# Designing a minibinder for coatomer subunit zeta

The target is coatomer subunit zeta from Hexamita inflata, or possibly one domain of it.

Target sequence: MQQISAVWLKTASKTLYFNKFNEKFNLDQYNKFTASTQLQVQYFKDIVVSKKIDDLSLFVFGDKDANELVLINALTTIETGLFYVLEDNVTEETVMTNYMIVSATMTEIVDNGYLLTEEVPEVFQKVAEAGIVNSVMGGVKFLAKTILQ

Starting binder, 94 residues: PTEEERKAALTKLVARQLKILLQQVKDIDTSPKEQLDYLSEALNHMFIFMTENDLMSPKLDAIHDEFKKKVAEGTMTLEGLISLVEQTIEVLES

Co-folded model of the target and the binder:
């Protein structure tokens, strides 16, 4: 069974990224939720792990039987990945300007409701192999870091 | 990898991420205006990415031109925008 039902990144008013892996998951009951600066684990119909990043709210959802440590690890890995690919500037503008990189990073961390990796460098190796980081700014910095390792 | 292998990999990734984008819009129960604005902004950045990575083609240019025209005229609808994204995916996977 999948551990992760959905991943959601939003501002107060807009969704910036959402991917649903469990067809029974319903976002509507959470539409007014906001995250706090402290990582929270809340138990509703779903297990909801959330954290605020600047003005953005990041959510990872699991069903009632999910392992909350997996959900927490997914959220923290995603947060770390976002800061890494967006050069420590995670905002609505940078997420949308770099949508391809952000979306690819999310997909490499969580796919089909599974946490694929807890290691951010492994994510970037997969992104580099796919050639996604050959954009003018991201590709140069990624390639330099990959070579030095 | 060769330049052609890199472009093929990037083309597959763009198509995959566009499918995810369509699902985001369909799964988010928000207002049609907010869905339209989000999808329009995201698609614009996807075309920028494809241009920067030399992935455009005459068929993709035609879709991009229609997108730009309808945005400029203020005549884009959510249904129309979804159709343009679907056409883009079909070209990328052809």
């Amino acid at each position: 069974m999948q551990q992760i039902s959905a991943v959601w990144l939003k501002t107060a008013s807009k969704t910036l990224y959402f991917n649903k892996f469990n067809e029974k998951f319903n976002l509507d009951q959470y539409n007014k939720f906001t995250a706090s600066t402290q990582l929270q684990v809340q138990y509703f119909k779903d297990i909801v792990v959330s954290k605020k990043i600047d003005d953005l709210s990041l959510f990872v959802f699991g069903d009632k039987d999910a392992n909350e440590l997996v959900l927490i690890n997914a959220l923290t890995t995603i947060e770390t990945g976002l800061f890494y690919v967006l050069e420590d500037n995670v905002t609505e503008e940078t997420v949308m300007t770099n949508y391809m990189i952000v979306s690819a990073t999310m997909t490499e961390i969580v796919d089909n409701g599974y946490l694929l990796t807890e290691e951010v460098p492994e994510v970037f190796q997969k992104v580099a192999e796919a050639g996604i980081v050959n954009s003018v700014m991201g590709g140069v910095k990624f390639l330099a870091k990959t070579i030095l390792q | 990898p060769t330049e052609e292998e890199r472009k093929a990999a990037l083309t597959k990734l763009v198509a995959r991420q566009l499918k995810i984008l369509l699902q985001q819009v369909k799964d988010i129960d928000t207002s049609p205006k907010e869905q339209l604005d989000y999808l329009s902004e995201a698609l614009n950045h996807m075309f920028i990415f494809m241009t920067e990575n030399d992935l455009m083609s005459p068929k993709l240019d035609a879709i991009h031109d229609e997108f730009k025209k309808k945005v400029a005229e203020g005549t884009m609808t959510l249904e129309g925008l979804i159709s343009l994204v679907e056409q883009t995916i079909e070209v990328l996977e052809s």

The site combines a helical surface around target M96, Y99 and M100 with a strand carrying L16 and F18 and a loop carrying I132. Binder helix 1 runs from that loop past target M100 toward F18, while binder helix 2 lies alongside and reaches target K14.

All structures and outcomes here are computed predictions, and none comes from an experiment. Each trial makes one replacement in the template, meaning the best design so far.

## Trial 1: E41→Q

Binder E41, in helix 2, forms a salt bridge with target K14 and rests against M96. Should the binder carry E41→Q, its predicted affinity holds about steady. Glutamine keeps the M96 contact and hydrogen-bonds to K14, suggesting that a neutral polar partner can stand in for the charge. The template keeps E41.

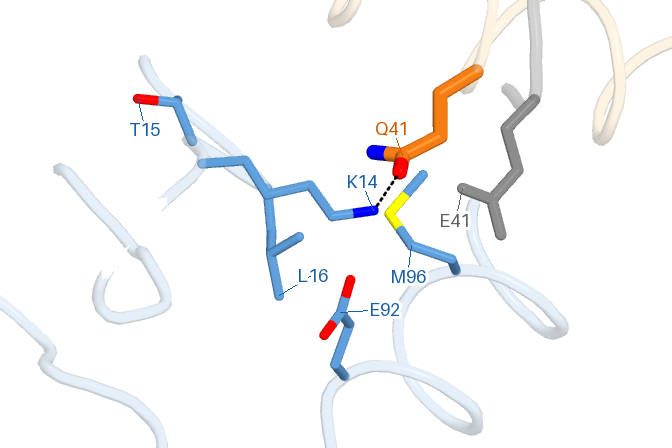
E41→Q near target K14 and M96, with the old side chain gray, the new one orange and target residues blue. The close-ups each come from a single predicted structure, whose polar contacts are dashed; only those that persist from model to model count as bonds in the text.

## Trial 2: A9→S

Binder A9, in helix 1, only grazes target A130. What A9→S does, in essence, is leave predicted binding as it was. Serine is just as peripheral, so its hydroxyl probably has little to offer. Elsewhere, binder R16 gains a salt bridge to target D111 without evident benefit. The template is unchanged.

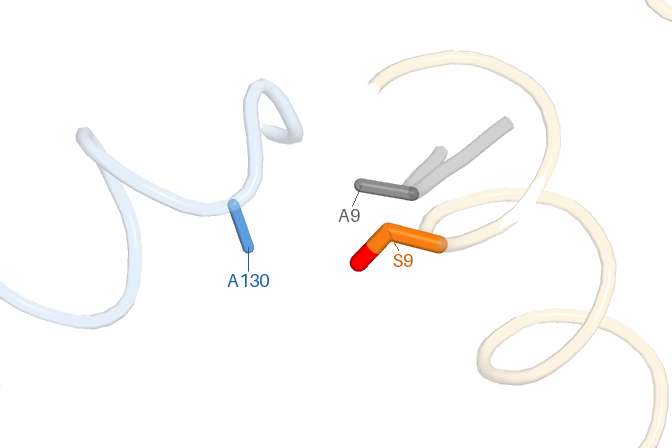
A9→S beside target A130.

## Trial 3: L10→Y

Binder L10, in helix 1, lies against target I132. Against the template, L10→Y is predicted to give about an equal binder. Tyrosine contacts target G131 and I132 and hydrogen-bonds to the G131 backbone, while binder R16 pairs with target E108. These added contacts bring no clear gain, and L10 stays.

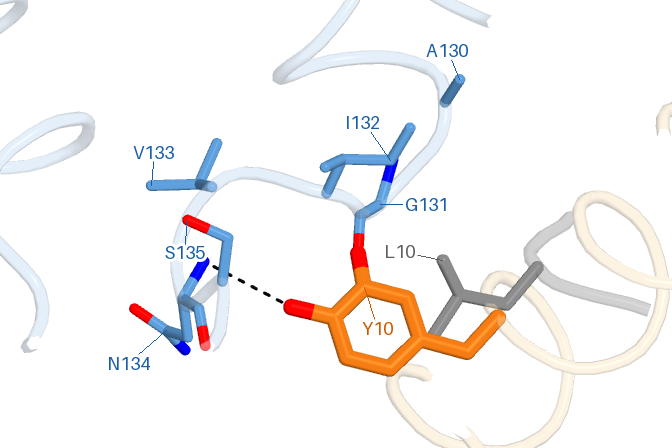
L10→Y with target residues A130 through S135.

## Trial 4: E52→K

Binder E52, in helix 2, has no lasting contact with the target. Per the model, the charge reversal E52→K probably leaves recognition intact. Lysine finds no steady partner either, which may explain the tolerance. Salt bridges appear from binder R16 to target D111 and from binder D27 to target K20, but the replacement is not kept.

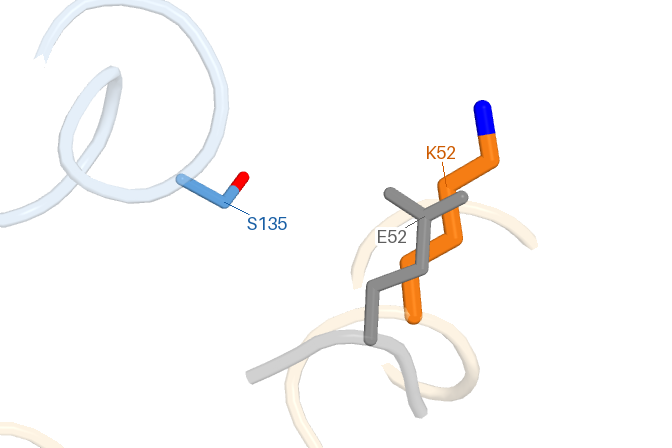
E52→K near target S135.

## Trial 5: F49→I

Binder F49, in helix 2, sets its ring against target M100. The F49→I variant is predicted to engage the target far less strongly than the template does. No reliable binding arrangement emerges. A broad aromatic face suits methionine's polarizable side chain, and the smaller, branched isoleucine probably cannot cover the same surface. F49 stays.

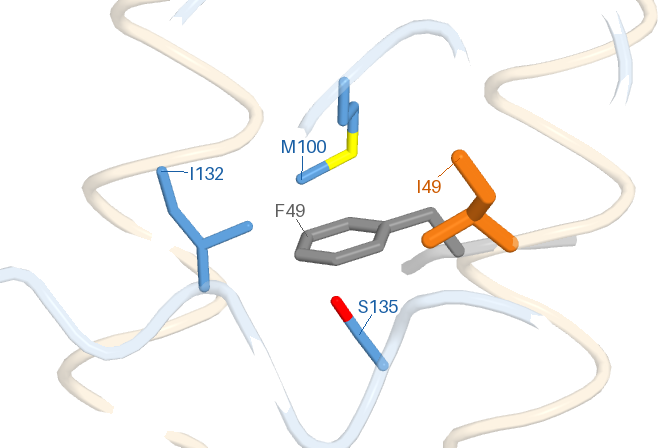
F49→I with target M100, I132 and S135.

## Trial 6: H45→R

Binder H45, in helix 2, sits against target M96 and T97. Should the binder carry H45→R, its affinity is expected to stay about level. Arginine only brushes those residues, and binder R16 gains a salt bridge to target D111. This template appears to tolerate looser contact from a polar residue here. It retains H45.

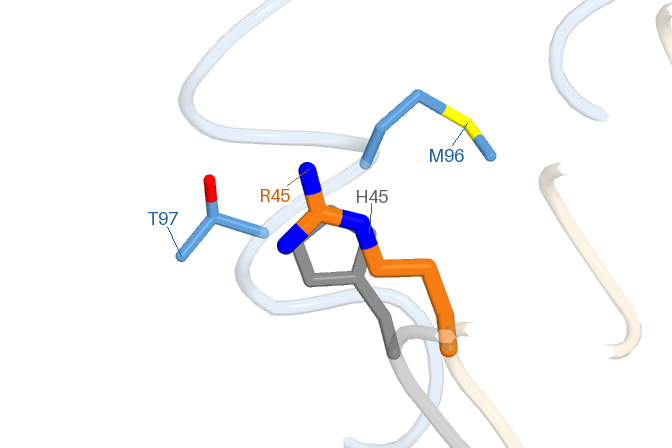
H45→R beside target M96 and T97.

## Trial 7: I20→N

Binder I20, in helix 1, makes glancing contact with target T107. The computed effect of I20→N is to leave binding much as it was. Asparagine touches T107 just as lightly, so the hydrophobic side chain probably contributes little in this pose. The template keeps I20.

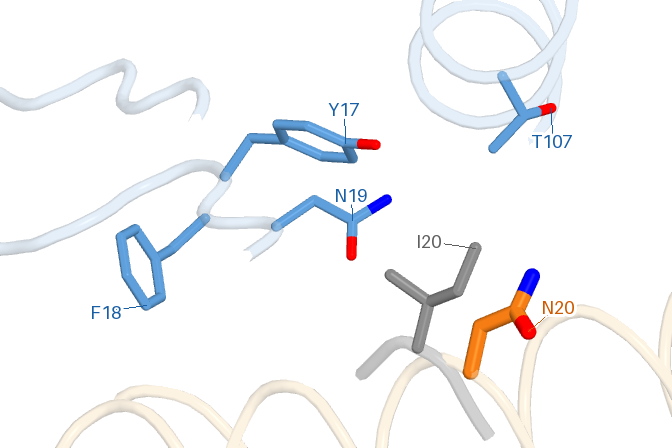
I20→N with target Y17, F18, N19 and T107.

## Trial 8: I28→K

Binder I28, in the loop after helix 1, leans on target F18. Compared with the template, I28→K is predicted to make the binder neither better nor poorer. Lysine makes no persistent target contact, the pose shifts, and binder D29 forms a salt bridge with target K20. That pairing may offset the lost hydrophobic contact. I28 is retained.

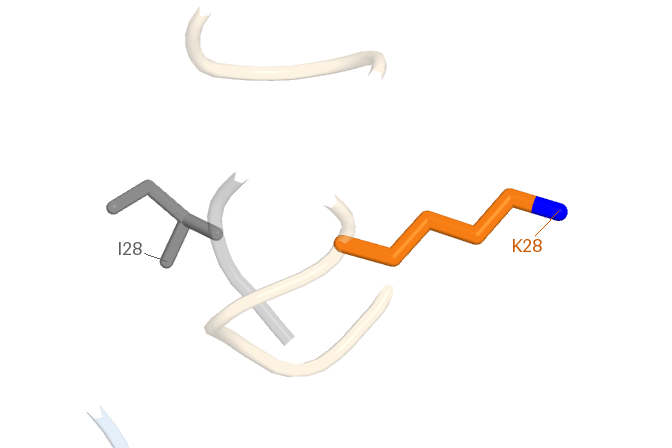
I28→K, with the old binder laid onto the new pose.

## Trial 9: Q17→E

Binder Q17, in helix 1, contacts target M100 and A104 and hydrogen-bonds to S103. Per the model, Q17→E probably enhances recognition of the target.

The binder settles into a shifted pose, where glutamate keeps those contacts, fits against target S103 and adds a hydrogen bond to T107. Binder R16 forms a salt bridge with target E108, and binder Q24 hydrogen-bonds to target N19 and the K20 backbone. A carboxylate readily accepts hydrogen bonds from serine and threonine hydroxyls, which may anchor this arrangement. Q17→E enters the template.

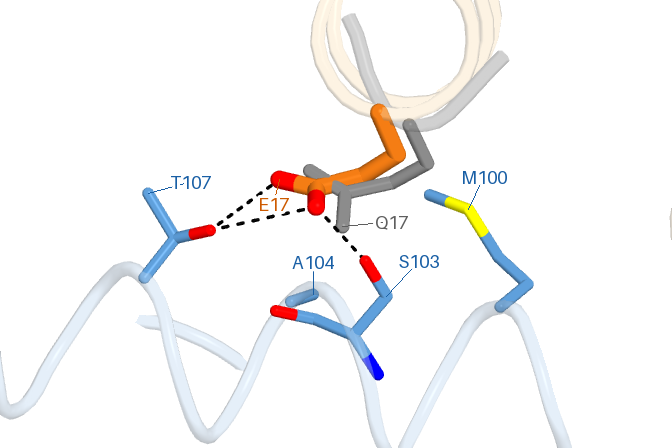
Q17→E with target M100, S103, A104 and T107.

## Trial 10: H45→R

In the template carrying E17, binder H45 still rests on target M96 and T97. The H45→R variant is predicted to engage the target less strongly than this template does. Arginine contacts target M96, T97 and Y99, but binder Q24 loses its hydrogen bond to target N19, and binder E41 its salt bridge to target K14. Accommodating the longer side chain may cost these interactions in this setting. H45 stays.

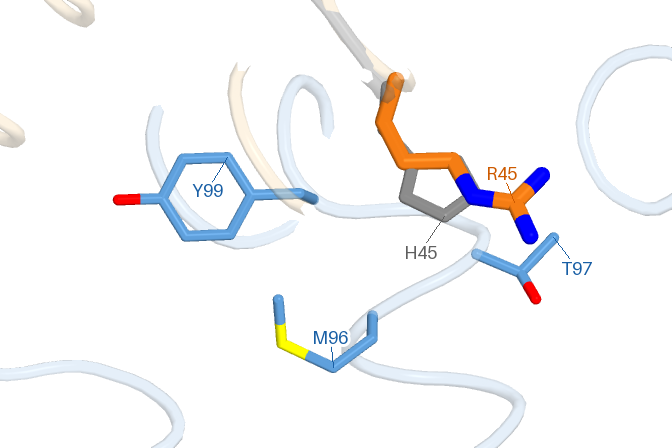
H45→R with target M96, T97 and Y99.

## Trial 11: H45→L

This replacement puts a purely hydrophobic side chain where binder H45 meets target M96 and T97. Should the binder carry H45→L, its predicted affinity falls sharply. The binder can no longer be placed with confidence. Leucine might seem a good neighbor for methionine, but the position may need the polarity or flat shape found in histidine and in arginine's tip. The template is unchanged.

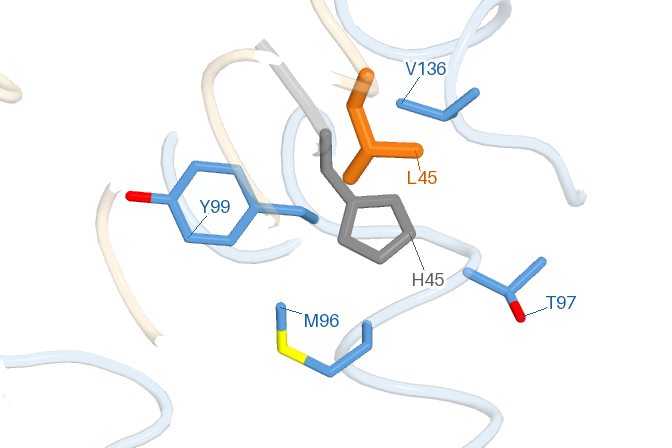
H45→L with target M96, T97, Y99 and V136.

## Trial 12: A42→W

Binder A42, in helix 2, presents its methyl group to target Y99. What A42→W does in the prediction is greatly reduce binding.

Tryptophan still contacts Y99 and hydrogen-bonds to the target L16 backbone, but the binder moves. Binder E17 loses its contact with target A104 and its hydrogen bond to T107, while binder Q24 trades its bond to target N19 for one to the F18 backbone. The bulky ring probably levers helix 1 out of position, at a cost exceeding the local gain. A42 stays.

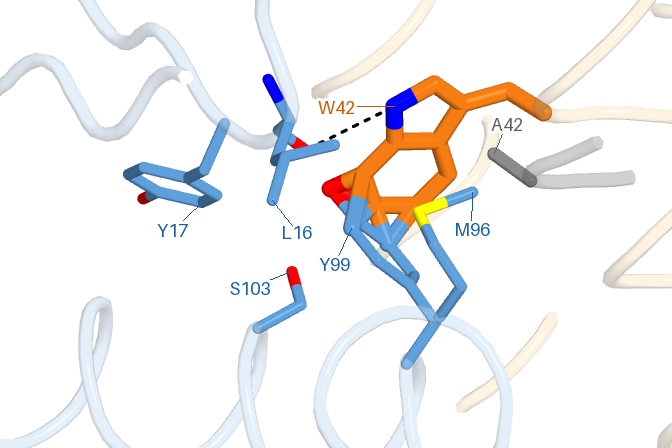
A42→W among target L16, Y17, M96, Y99 and S103.

## Trial 13: R16→N

Binder R16, in helix 1, lies along target T107 and forms a salt bridge with E108. Against the template, R16→N is predicted to give a far poorer binder. The complex has no well-defined geometry. Asparagine is short and neutral, so it probably supplies neither the reach nor the charge to pair with E108. The template keeps R16.

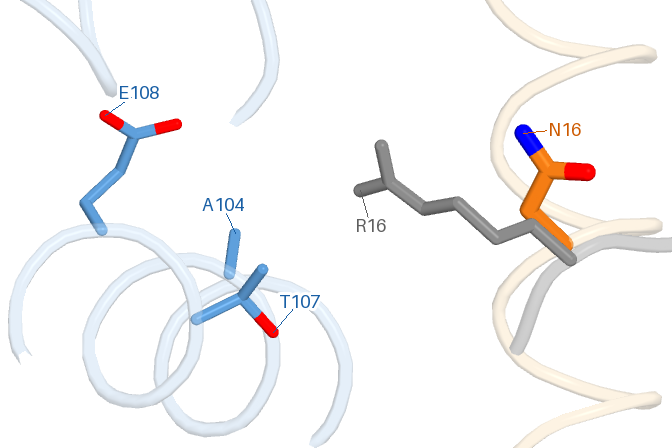
R16→N with target A104, T107 and E108.

## Trial 14: H45→I

Isoleucine now takes the place of binder H45, which contacts target M96 and T97. Per the model, H45→I probably impairs recognition severely. As with leucine, no dependable pose results. Isoleucine branches close to the backbone and leucine does not, so their shared lack of a flat, polar group is a likelier cause than branching. H45 is retained.

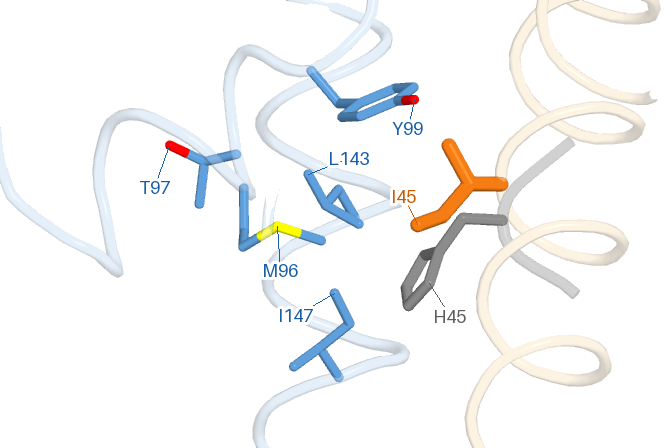
H45→I with target M96, T97, Y99, L143 and I147.

## Trial 15: E17→L

Binder E17 fits against target M100, S103 and A104 and hydrogen-bonds to S103 and T107. The E17→L variant is predicted to engage the target far more weakly than the template does. Its placement becomes uncertain. Unlike glutamine and glutamate, leucine offers the target hydroxyls no side-chain partner, which suggests that hydrophobic contact alone is insufficient here. E17 stays.

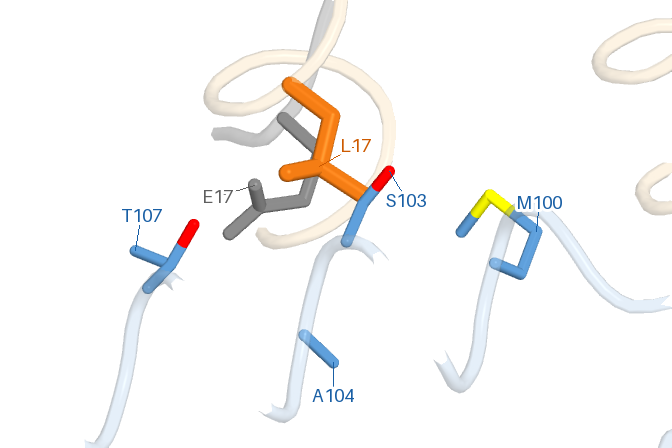
E17→L with target M100, S103, A104 and T107.

## Trial 16: F67→L

Binder F67 lies in helix 3 and makes no sustained contact with the target. Should the binder carry F67→L, its predicted affinity rises.

Leucine also stays out of the interface. Binder Q24 now hydrogen-bonds to the target F18 backbone instead of to N19 and the K20 backbone. The smaller side chain may adjust how the binder's helices fit together, although the contacts do not establish a cause. F67→L joins Q17→E in the template.

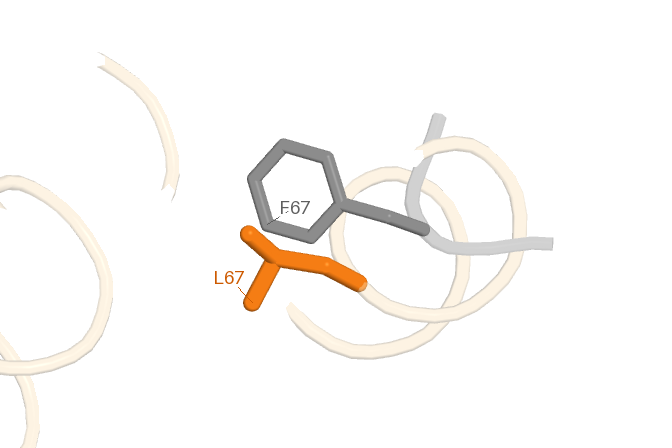
F67→L, with no target residue close enough to be drawn.

## Trial 17: H45→R

With E17 and L67 in the template, binder H45 again lies against target M96 and T97. What H45→R does here is greatly boost predicted binding.

Arginine itself rests on target T97, and the gains appear elsewhere. Binder I20 and Q24 meet target Y17, and binder E34 hydrogen-bonds to target S13, although binder L10 leaves target I132.

The same replacement is neutral in trial 6 and unfavorable in trial 10. Only F67→L separates the present template from that of trial 10, so the benefit appears to depend on L67, perhaps because the helices can then accommodate arginine while fitting more closely to the target strand. H45→R is carried forward.

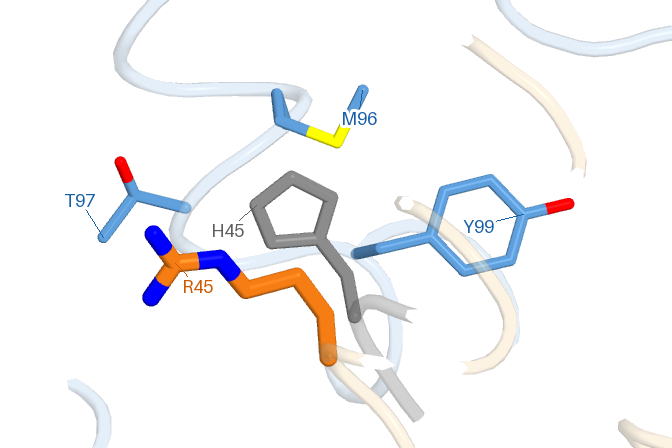
H45→R near target M96, T97 and Y99.

## Trial 18: N53→T

Binder N53, in helix 2, just skims target G131. Against the template, N53→T is predicted to give a poorer binder.

Threonine lightly touches target S135, and the pose changes. Binder Y38 and R45 gain contact with target Y99, but binder D27 loses target F18 and its salt bridge to K20, and binder I28 loses target T15. Threonine's branched side chain may disturb the helix, loosening the far end of the interface. N53 stays.

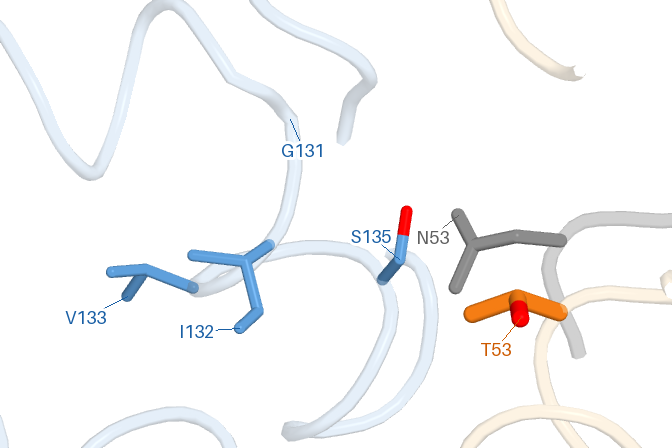
N53→T with target G131, I132, V133 and S135.

## The design with Q17→E + H45→R + F67→L

The best design overall comes from trial 17 and is predicted to bind far better than the starting binder.

Final sequence: PTEEERKAALTKLVARELKILLQQVKDIDTSPKEQLDYLSEALNRMFIFMTENDLMSPKLDAIHDELKKKVAEGTMTLEGLISLVEQTIEVLES

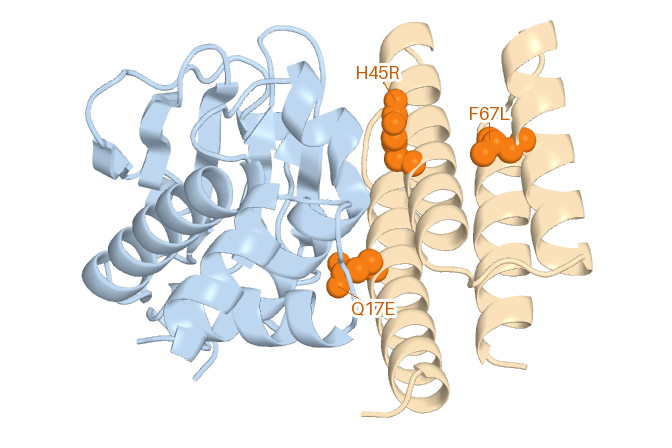
The final complex, with the target pale blue, the binder pale orange and the side chains of Q17→E + H45→R + F67→L as orange spheres.

## What this target wants from a binder

The predictions favor hydrophobic cover for target M100 and Y99, with polar anchors beside it. Binder L13, V14 and the aromatic F49 surround M100, while binder L21, M46 and the small A42 meet Y99. Binder position 17 favors a hydrogen-bond acceptor for target S103 and T107, with glutamate the best tried. Position 16 favors a long, positive side chain that reaches target E108.

Along the target strand, binder Q24 and Y38 hydrogen-bond to the backbone of F18 and L16, and binder D27 pairs with target K20, though no replacement tests these directly. Binder position 45 favors histidine or arginine, with arginine superior only in the template carrying leucine at 67. A rejected replacement can therefore merit another trial once the template changes.

The predictions disfavor aliphatic side chains at binder positions 17, 45 and 49, a short neutral one at 16, a bulky one at 42, and threonine at 53. The replacements tried at 9, 10, 20, 28, 41 and 52 matter little in the starting design. Overall, the favored binder keeps its anchors on the target helix and strand together, and does not trade them for a new local contact.